# Nanobody design against a twitching mobility protein

The target is a twitching mobility protein from Bacillota, possibly a single domain of it: MQLSLVLTAVVSQQLVPSVDGYMIPAFEVMTVTPAIRNMIRDGKIPQIDGVIHSSTGQAMYSMDSSLLTLYREQEITKETALTYASNPEMLGRKL

The starting nanobody, numbered sequentially along its chain: EVQLVESGGGVVQPGGSLRLSCVASRITFSSAIMAWYRQTPGNQRDWLATIILETTTFYADSVKGRFTVSRDNAKNTVYLQMNSLRPEDTALYYCRDMIRLYWGQGTLVTVSS

Backbone model:
Amino acid sequence: MQLSLVLTAVVSQQLVPSVDGYMIPAFEVMTVTPAIRNMIRDGKIPQIDGVIHSSTGQAMYSMDSSLLTLYREQEITKETALTYASNPEMLGRKL
Amino acid sequence: EVQLVESGGGVVQPGGSLRLSCVASRITFSSAIMAWYRQTPGNQRDWLATIILETTTFYADSVKGRFTVSRDNAKNTVYLQMNSLRPEDTALYYCRDMIRLYWGQGTLVTVSS
Repeated sequence: MQLSLVLTAVVSQQLVPSVDGYMIPAFEVMTVTPAIRNMIRDGKIPQIDGVIHSSTGQAMYSMDSSLLTLYREQEITKETALTYASNPEMLGRKL
Repeated sequence: EVQLVESGGGVVQPGGSLRLSCVASRITFSSAIMAWYRQTPGNQRDWLATIILETTTFYADSVKGRFTVSRDNAKNTVYLQMNSLRPEDTALYYCRDMIRLYWGQGTLVTVSS
């Protein structure tokens, strides 16, 4: 029997209102690493959020980074970005 | 400058099918997140479908089960397969790079008897 390691990603989408009134998708992409897999197994869900936000230069893409990009391109308001943020305090410091 | 170029639009009868393509025209692009939208005259653009990475997809309720988004990264192309087309699917169809927020120029789909 051959075992293979498969890198799995968790992806979520959230629709947010644009400044023009239509809905725009925002995204989060999390690569399931051994550390994240252990946190899921142990029920430590809040710690996963911290791992996503600390991952620089990796394939991960956070919801709050997606919202920040939409705000900087003037697609959503500051209020909308903060309302839908996973961590509004940290995102607010970047706005 | 990166430009997204949609193609494959045309006139089709109700119940018919079309496959739209979206390709980068100026440089090779690789975007982890690509989306399709459509727009009728005088209305807002409506989100239809998103593809994230190779295979993760999301669909608006209005097209779920009828439309399929896919990609071929070797060709820098994203596809929208549209089946069971209805007159209300008549619109300009746009692809969008959701990381860089570039729009394509659109391709017209007309569904009429």

However plausible they look, all structures and binding effects here are computed predictions, not measurements.

Trial 1. I52L and I99R go into the starting design, where I52 in CDR2 packs against target V11 and F27, and I99 in CDR3 against target Y61. The variant's predicted affinity comes out about even with the start. L52 keeps only V11, and R99 just grazes target Y61 and T69. Those thinner contacts seem to cost little, and the start remains the working design.

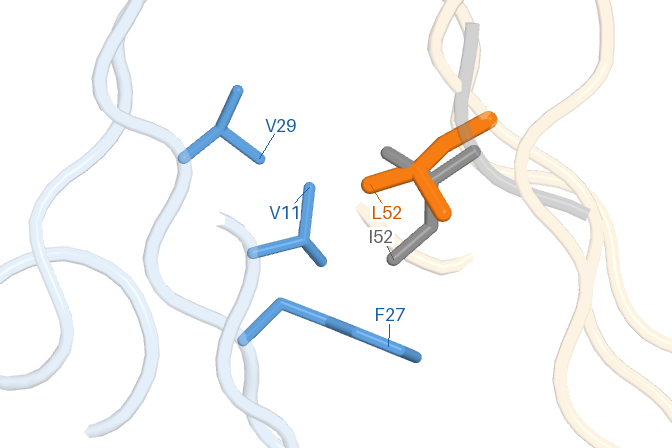
I52L beside target V11, F27 and V29, with the old side chain gray, the new one orange and target residues blue. Here and below, any dashes link polar atoms that lie close in one sampled model; only those that persist from model to model count as bonds in the text.

Trial 2. I33V shortens a CDR1 residue lying against target F27 and Y61, while F58Y adds a hydroxyl to a CDR2 ring on target V11 and Q13. In the model, the pair helps. V33 keeps F27, Y58 rests on target S12 and Q13, and the binder's W47 loses touch with Q13. A more polar ring may suit that serine and glutamine, though neither mutation can be credited alone. Both enter the working design.

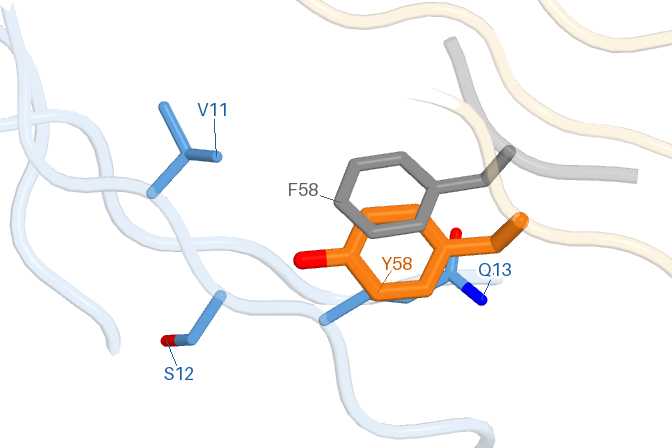
F58Y with target V11, S12 and Q13.

Trial 3. V33L lengthens the side chain resting on target F27. If it goes ahead, the working design is predicted to be the better binder by far. The variant has no reliable placement on the target. Leucine branches one carbon further out than valine, and that shape may fit poorly beside the ring, so V33 stays.

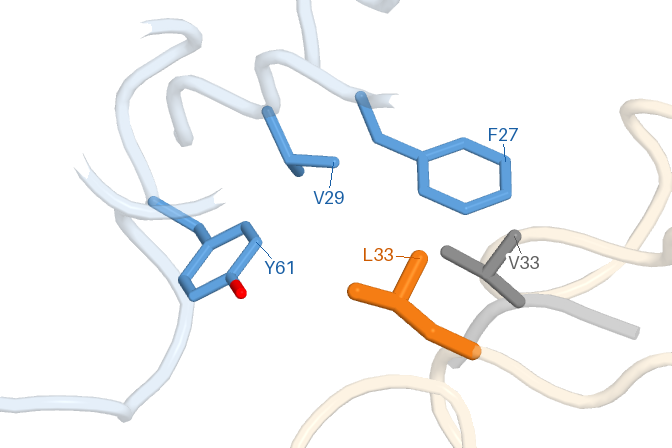
V33L near target F27, V29 and Y61.

Trial 4. I52V trims a contact with target V11, and M98W enlarges the CDR3 residue lying on target P25 and F27. Placed in the working design, they shift predicted binding sharply for the worse. No convincing complex emerges, and both are dropped. A rigid indole may not fit where flexible methionine does, but the shorter residue at 52 could also be responsible.

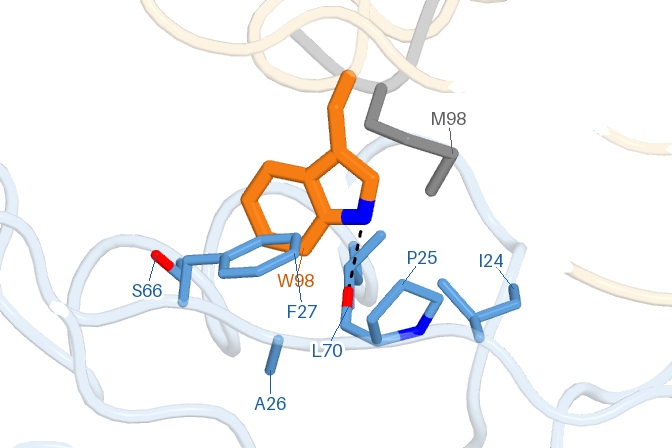
M98W among target I24, P25, A26, F27, S66 and L70.

Trial 5. Next come V33I, over target F27, and L101Y, in CDR3 against L70 and E73 of a target helix. Predicted affinity worsens greatly. The binding mode is unresolved, and neither is kept. Since the start accommodates I33, I suspect the bulky tyrosine, although isoleucine may behave differently now that Y58 is present.

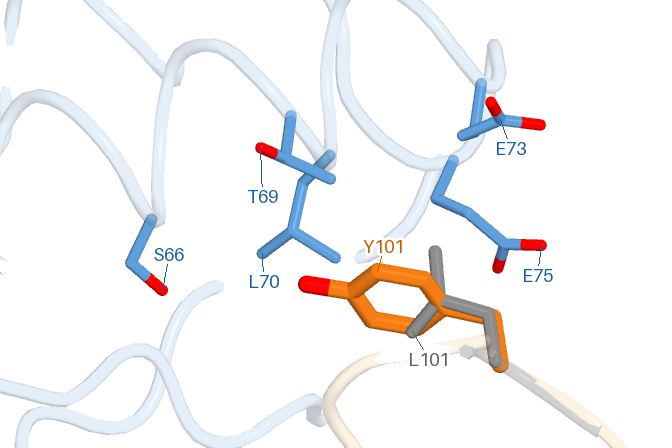
L101Y, laid onto the earlier design's pose, with target S66, T69, L70, E73 and E75.

Trial 6. V33F puts an aromatic ring in place of the valine on target F27. With it, the binder is expected to underperform the working design. F33 reaches target F27, V29 and Y61. Elsewhere, the binder's T50 and I52 gain F27, its I99 loses F27, and its Y58 hydrogen-bonds to the target backbone at V11. The extra contacts don't explain the loss, and as phenylalanine fares less badly than leucine, size alone cannot either. V33 remains.

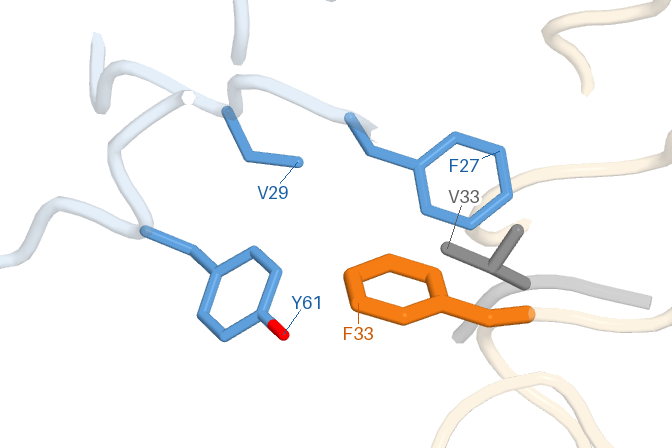
V33F with target F27, V29 and Y61.

Trial 7. Y58V removes the ring on target S12 and Q13, and R96Y replaces the CDR3 arginine that forms a salt bridge with target E75. Computed affinity comes out behind the working design. The nanobody docks differently, with V58 on target Y61 and Y96 on target T8. Losing both ring and charge plausibly unseats the original arrangement, and the pair is discarded.

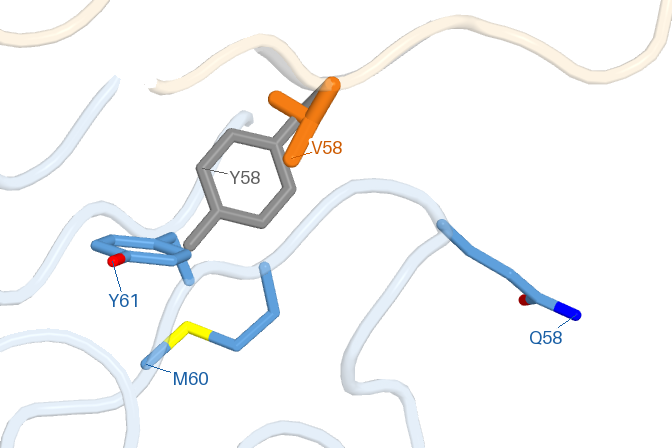
Y58V, with the old binder laid onto the new pose, near target Q58, M60 and Y61.

Trial 8. T56M alters a CDR2 threonine that packs against target V11. The change seems to hurt predicted binding badly. The model cannot settle on a complex, so no contacts account for it. Evidently a longer hydrophobic chain is not enough beside this valine, and T56 is retained.

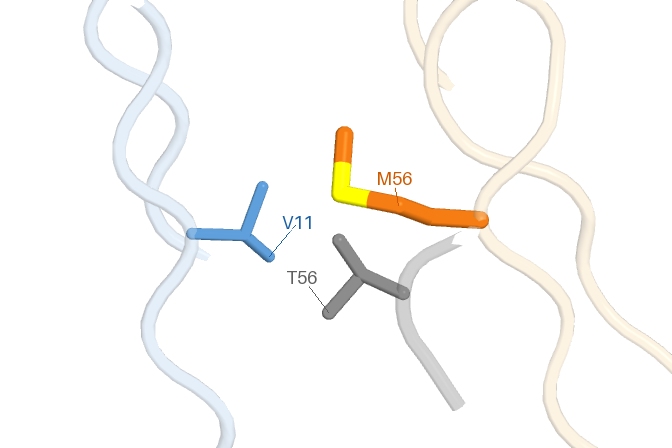
T56M next to target V11.

Trial 9. T56L and Y58Q change neighbors that cover target V11 and target S12 and Q13, respectively. If both go ahead, the working design should remain much the stronger binder in the model. The variant's position is uncertain, and it is set aside. Glutamine can hydrogen-bond but lacks a ring's broad face, which may matter on this strand, though leucine could share the blame.

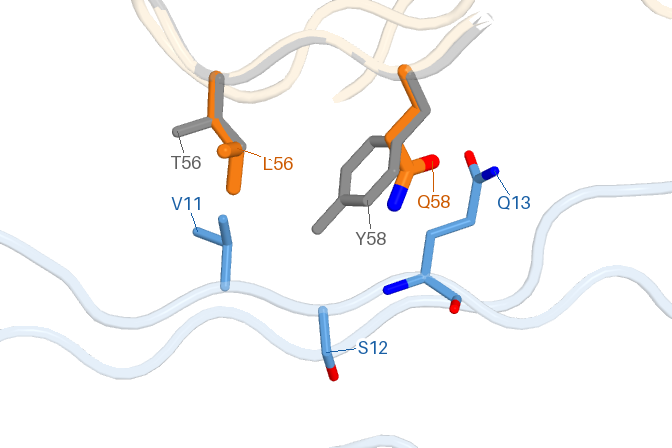
Y58Q and T56L, laid onto the earlier design's pose, with target V11, S12 and Q13.

Trial 10. I52F and T56S enlarge one residue touching target V11 and shrink another. Together they shift computed binding very unfavorably. There is no dependable docking to inspect, and neither is adopted. Phenylalanine might crowd the valine, or serine might leave it uncovered for want of a methyl group.

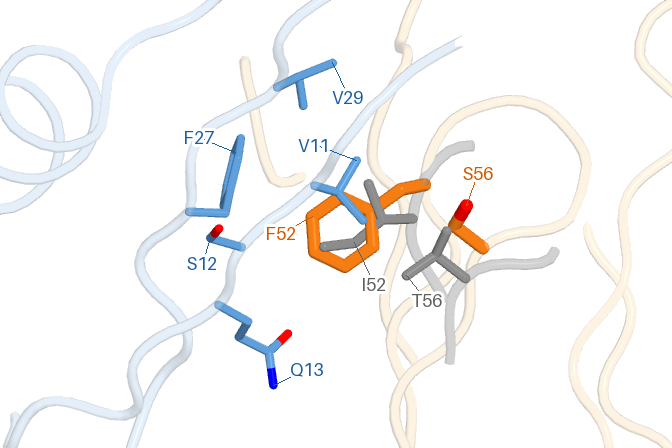
I52F and T56S near target V11, S12, Q13, F27 and V29.

Trial 11. T55G strips the side chain from a CDR2 residue with no consistent target contact. Predicted affinity drops steeply. The complex becomes ill defined, and lost contacts cannot be the explanation. Glycine may loosen the loop that presents the binder's residues 52 to 58, so the working design is unchanged.

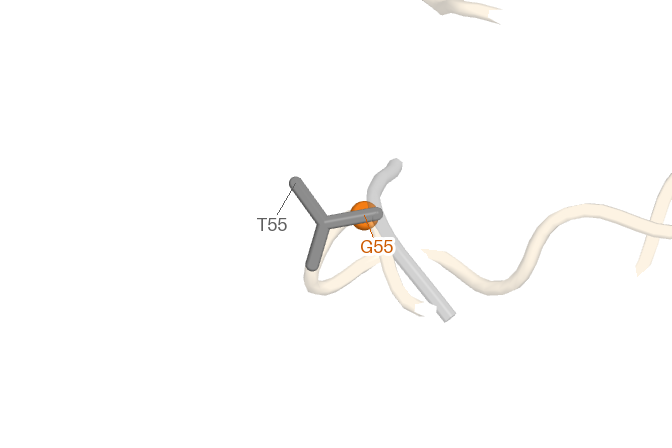
T55G, with no target residue close enough to be drawn.

Trial 12. T50I replaces the CDR2 threonine hydrogen-bonded to target Q13, and I52V shortens the residue on target V11. With these included, the binder is predicted to trail far behind the working design. No trustworthy arrangement is found, and both are rejected. Isoleucine has no hydroxyl to offer the glutamine, but I52V also figures in trial 4, so the cause is ambiguous.

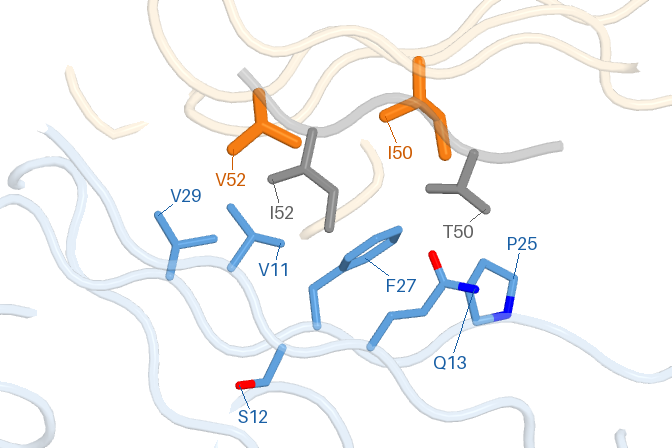
I52V and T50I among target V11, S12, Q13, P25, F27 and V29.

Trial 13. V33I, on target F27, is now paired with T50V at the hydrogen bond to target Q13. Modelled affinity comes out far behind. Again the placement is unclear, and nothing carries forward. Valine is nearly threonine's shape without the hydroxyl, which points to the hydrogen bond, though V33I prevents a clean test.

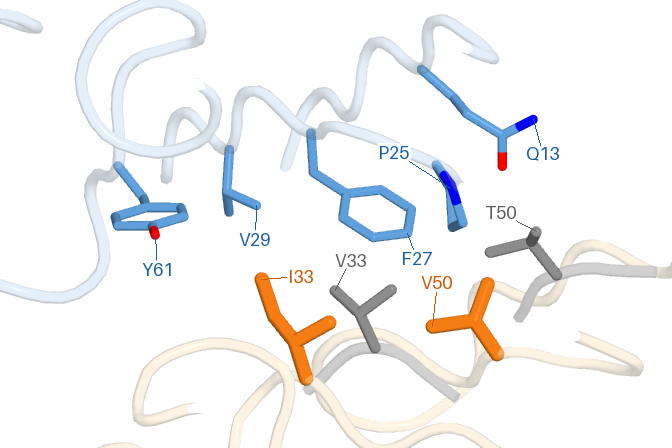
V33I and T50V with target Q13, P25, F27, V29 and Y61.

Trial 14. L53M changes a CDR2 contact with target V29, and L101I moves the branch point of the residue on target L70 and E73. The pair appears to weaken predicted binding. Without a well-defined complex, I can only guess that leucine's particular shape matters at one site or both, since all these side chains are hydrophobic. Both leucines stay.

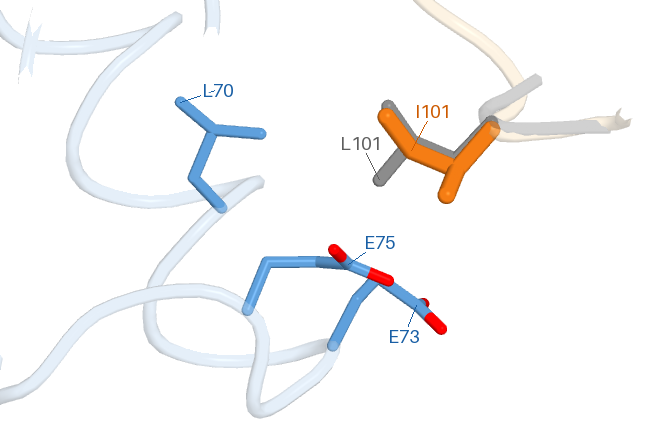
L101I, laid onto the earlier design's pose, beside target L70, E73 and E75.

Trial 15. T55S alters the threonine with no steady target contact, and T56Y the one against target V11. If they go ahead, the working design is predicted to be outperformed. S55 still has no regular partner, but Y56 packs on target A9 and V11 and hydrogen-bonds to the A9 backbone. Tyrosine offers a flat face and a polar tip, both lacking in the methionine of trial 8, and probably drives the gain, though it is not tested alone. Both join the working design.

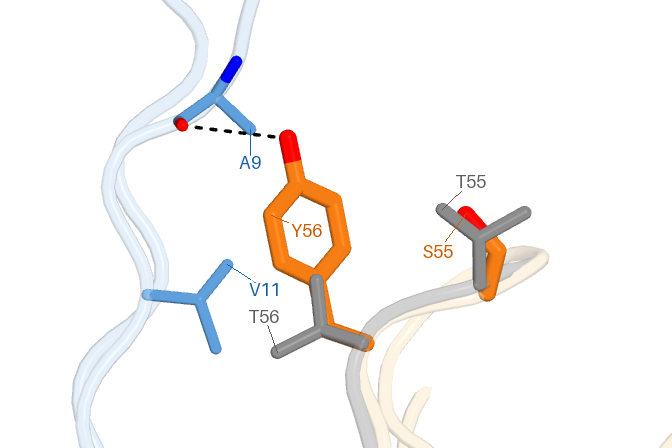
T56Y and T55S with target A9 and V11.

Trial 16. L53W enlarges the leucine that sits on target V29. In the working design, it shifts predicted binding strongly for the worse. W53 touches target A9, V29 and T31, so a shortage of contacts is not the explanation. The indole may strain the loop or compete with the binder's Y56 for room near A9. L53 is kept.

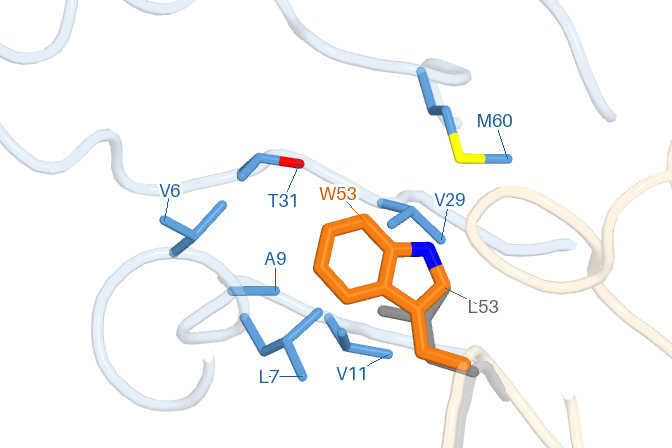
L53W among target V6, L7, A9, V11, V29, T31 and M60.

Trial 17. Y56I and Y58F replace two tyrosines. Y56 covers target A9 and V11 and bonds to the A9 backbone, while Y58 now covers target V11, S12 and Q13 and bonds to the V11 backbone. Computed affinity worsens. I56 holds only V11, F58 holds V11 and Q13, and both hydrogen bonds disappear. Hydrophobic packing alone seems a poorer match for a strand with backbone groups available, and the tyrosines remain.

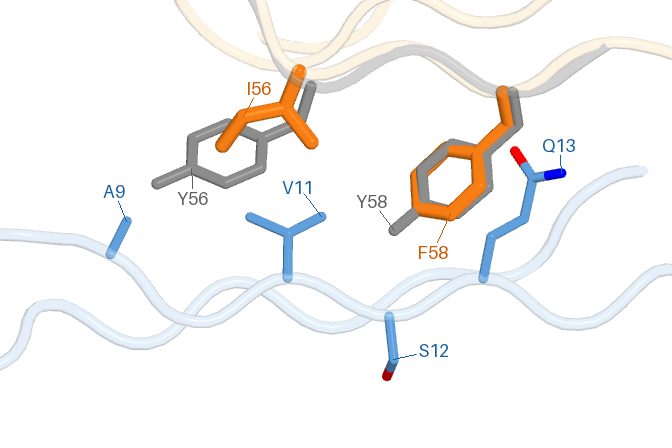
Y58F and Y56I along target A9, V11, S12 and Q13.

Trial 18. Y56P removes the ring on target A9 and V11, with its backbone hydrogen bond, and R96I removes the charge paired with target E75. With both, the binder is expected to fall far short of the working design. It finds no clear seat on the target, and neither is kept. Two polar anchors go at once, and proline may also distort CDR2.

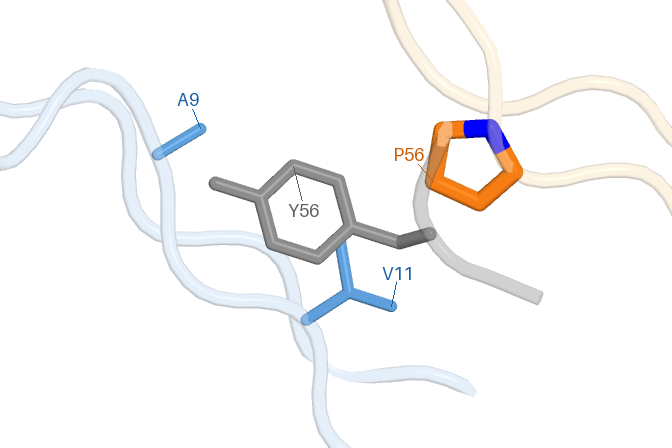
Y56P beside target A9 and V11.

Trial 19. A32D places a carboxylate in CDR1, where alanine has no lasting contact with the target. Its predicted affinity comes out ahead of the working design. D32 packs against target Y61 and hydrogen-bonds to it, plausibly by accepting from the tyrosine hydroxyl. This mutation is made alone, so the gain can be assigned to it, and it is kept.

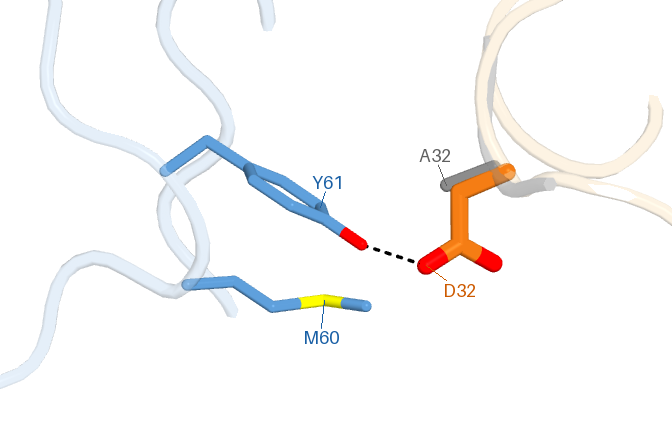
A32D with target M60 and Y61.

The best design overall carries A32D, I33V, T55S, T56Y and F58Y, and is predicted to bind far better than the start: EVQLVESGGGVVQPGGSLRLSCVASRITFSSDVMAWYRQTPGNQRDWLATIILESYTYYADSVKGRFTVSRDNAKNTVYLQMNSLRPEDTALYYCRDMIRLYWGQGTLVTVSS

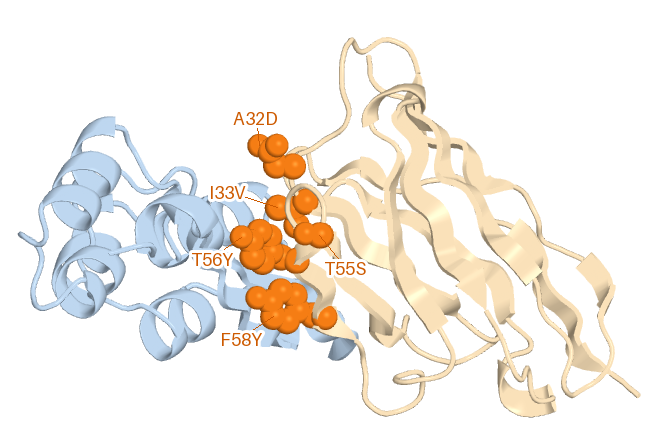
The final complex, with the target pale blue, the binder pale orange and side chains that differ from the start as orange spheres.

The predictions favor a binder that combines packing with well-placed polar groups. Along the target's A9 to Q13 strand, that means tyrosines at binder positions 56 and 58 for ring contact and backbone hydrogen bonds, and probably threonine at 50 for target Q13. A small acidic side chain at 32 suits target Y61, and arginine at 96 pairs with target E75 and hydrogen-bonds to target Y22.

On the hydrophobic surface, the models favor moderate, aliphatic side chains: the binder's V33 and I99 on target F27, I52 on V11, L53 on V29, M98 on P25 and L101 on the helix at L70 and E73. The framework contributes too, although it is never varied: binder Y37, Q44 and W103 gather around target Y22, and W47 covers target L15 and P25.

The clearest things to avoid, each predicted to weaken binding alone, are leucine or phenylalanine at binder position 33, tryptophan at 53, glycine at 55 and methionine at 56. Added bulk at 98 or 101 and loss of the polar groups at 50 or 96 also look unfavorable, but only paired mutations support that.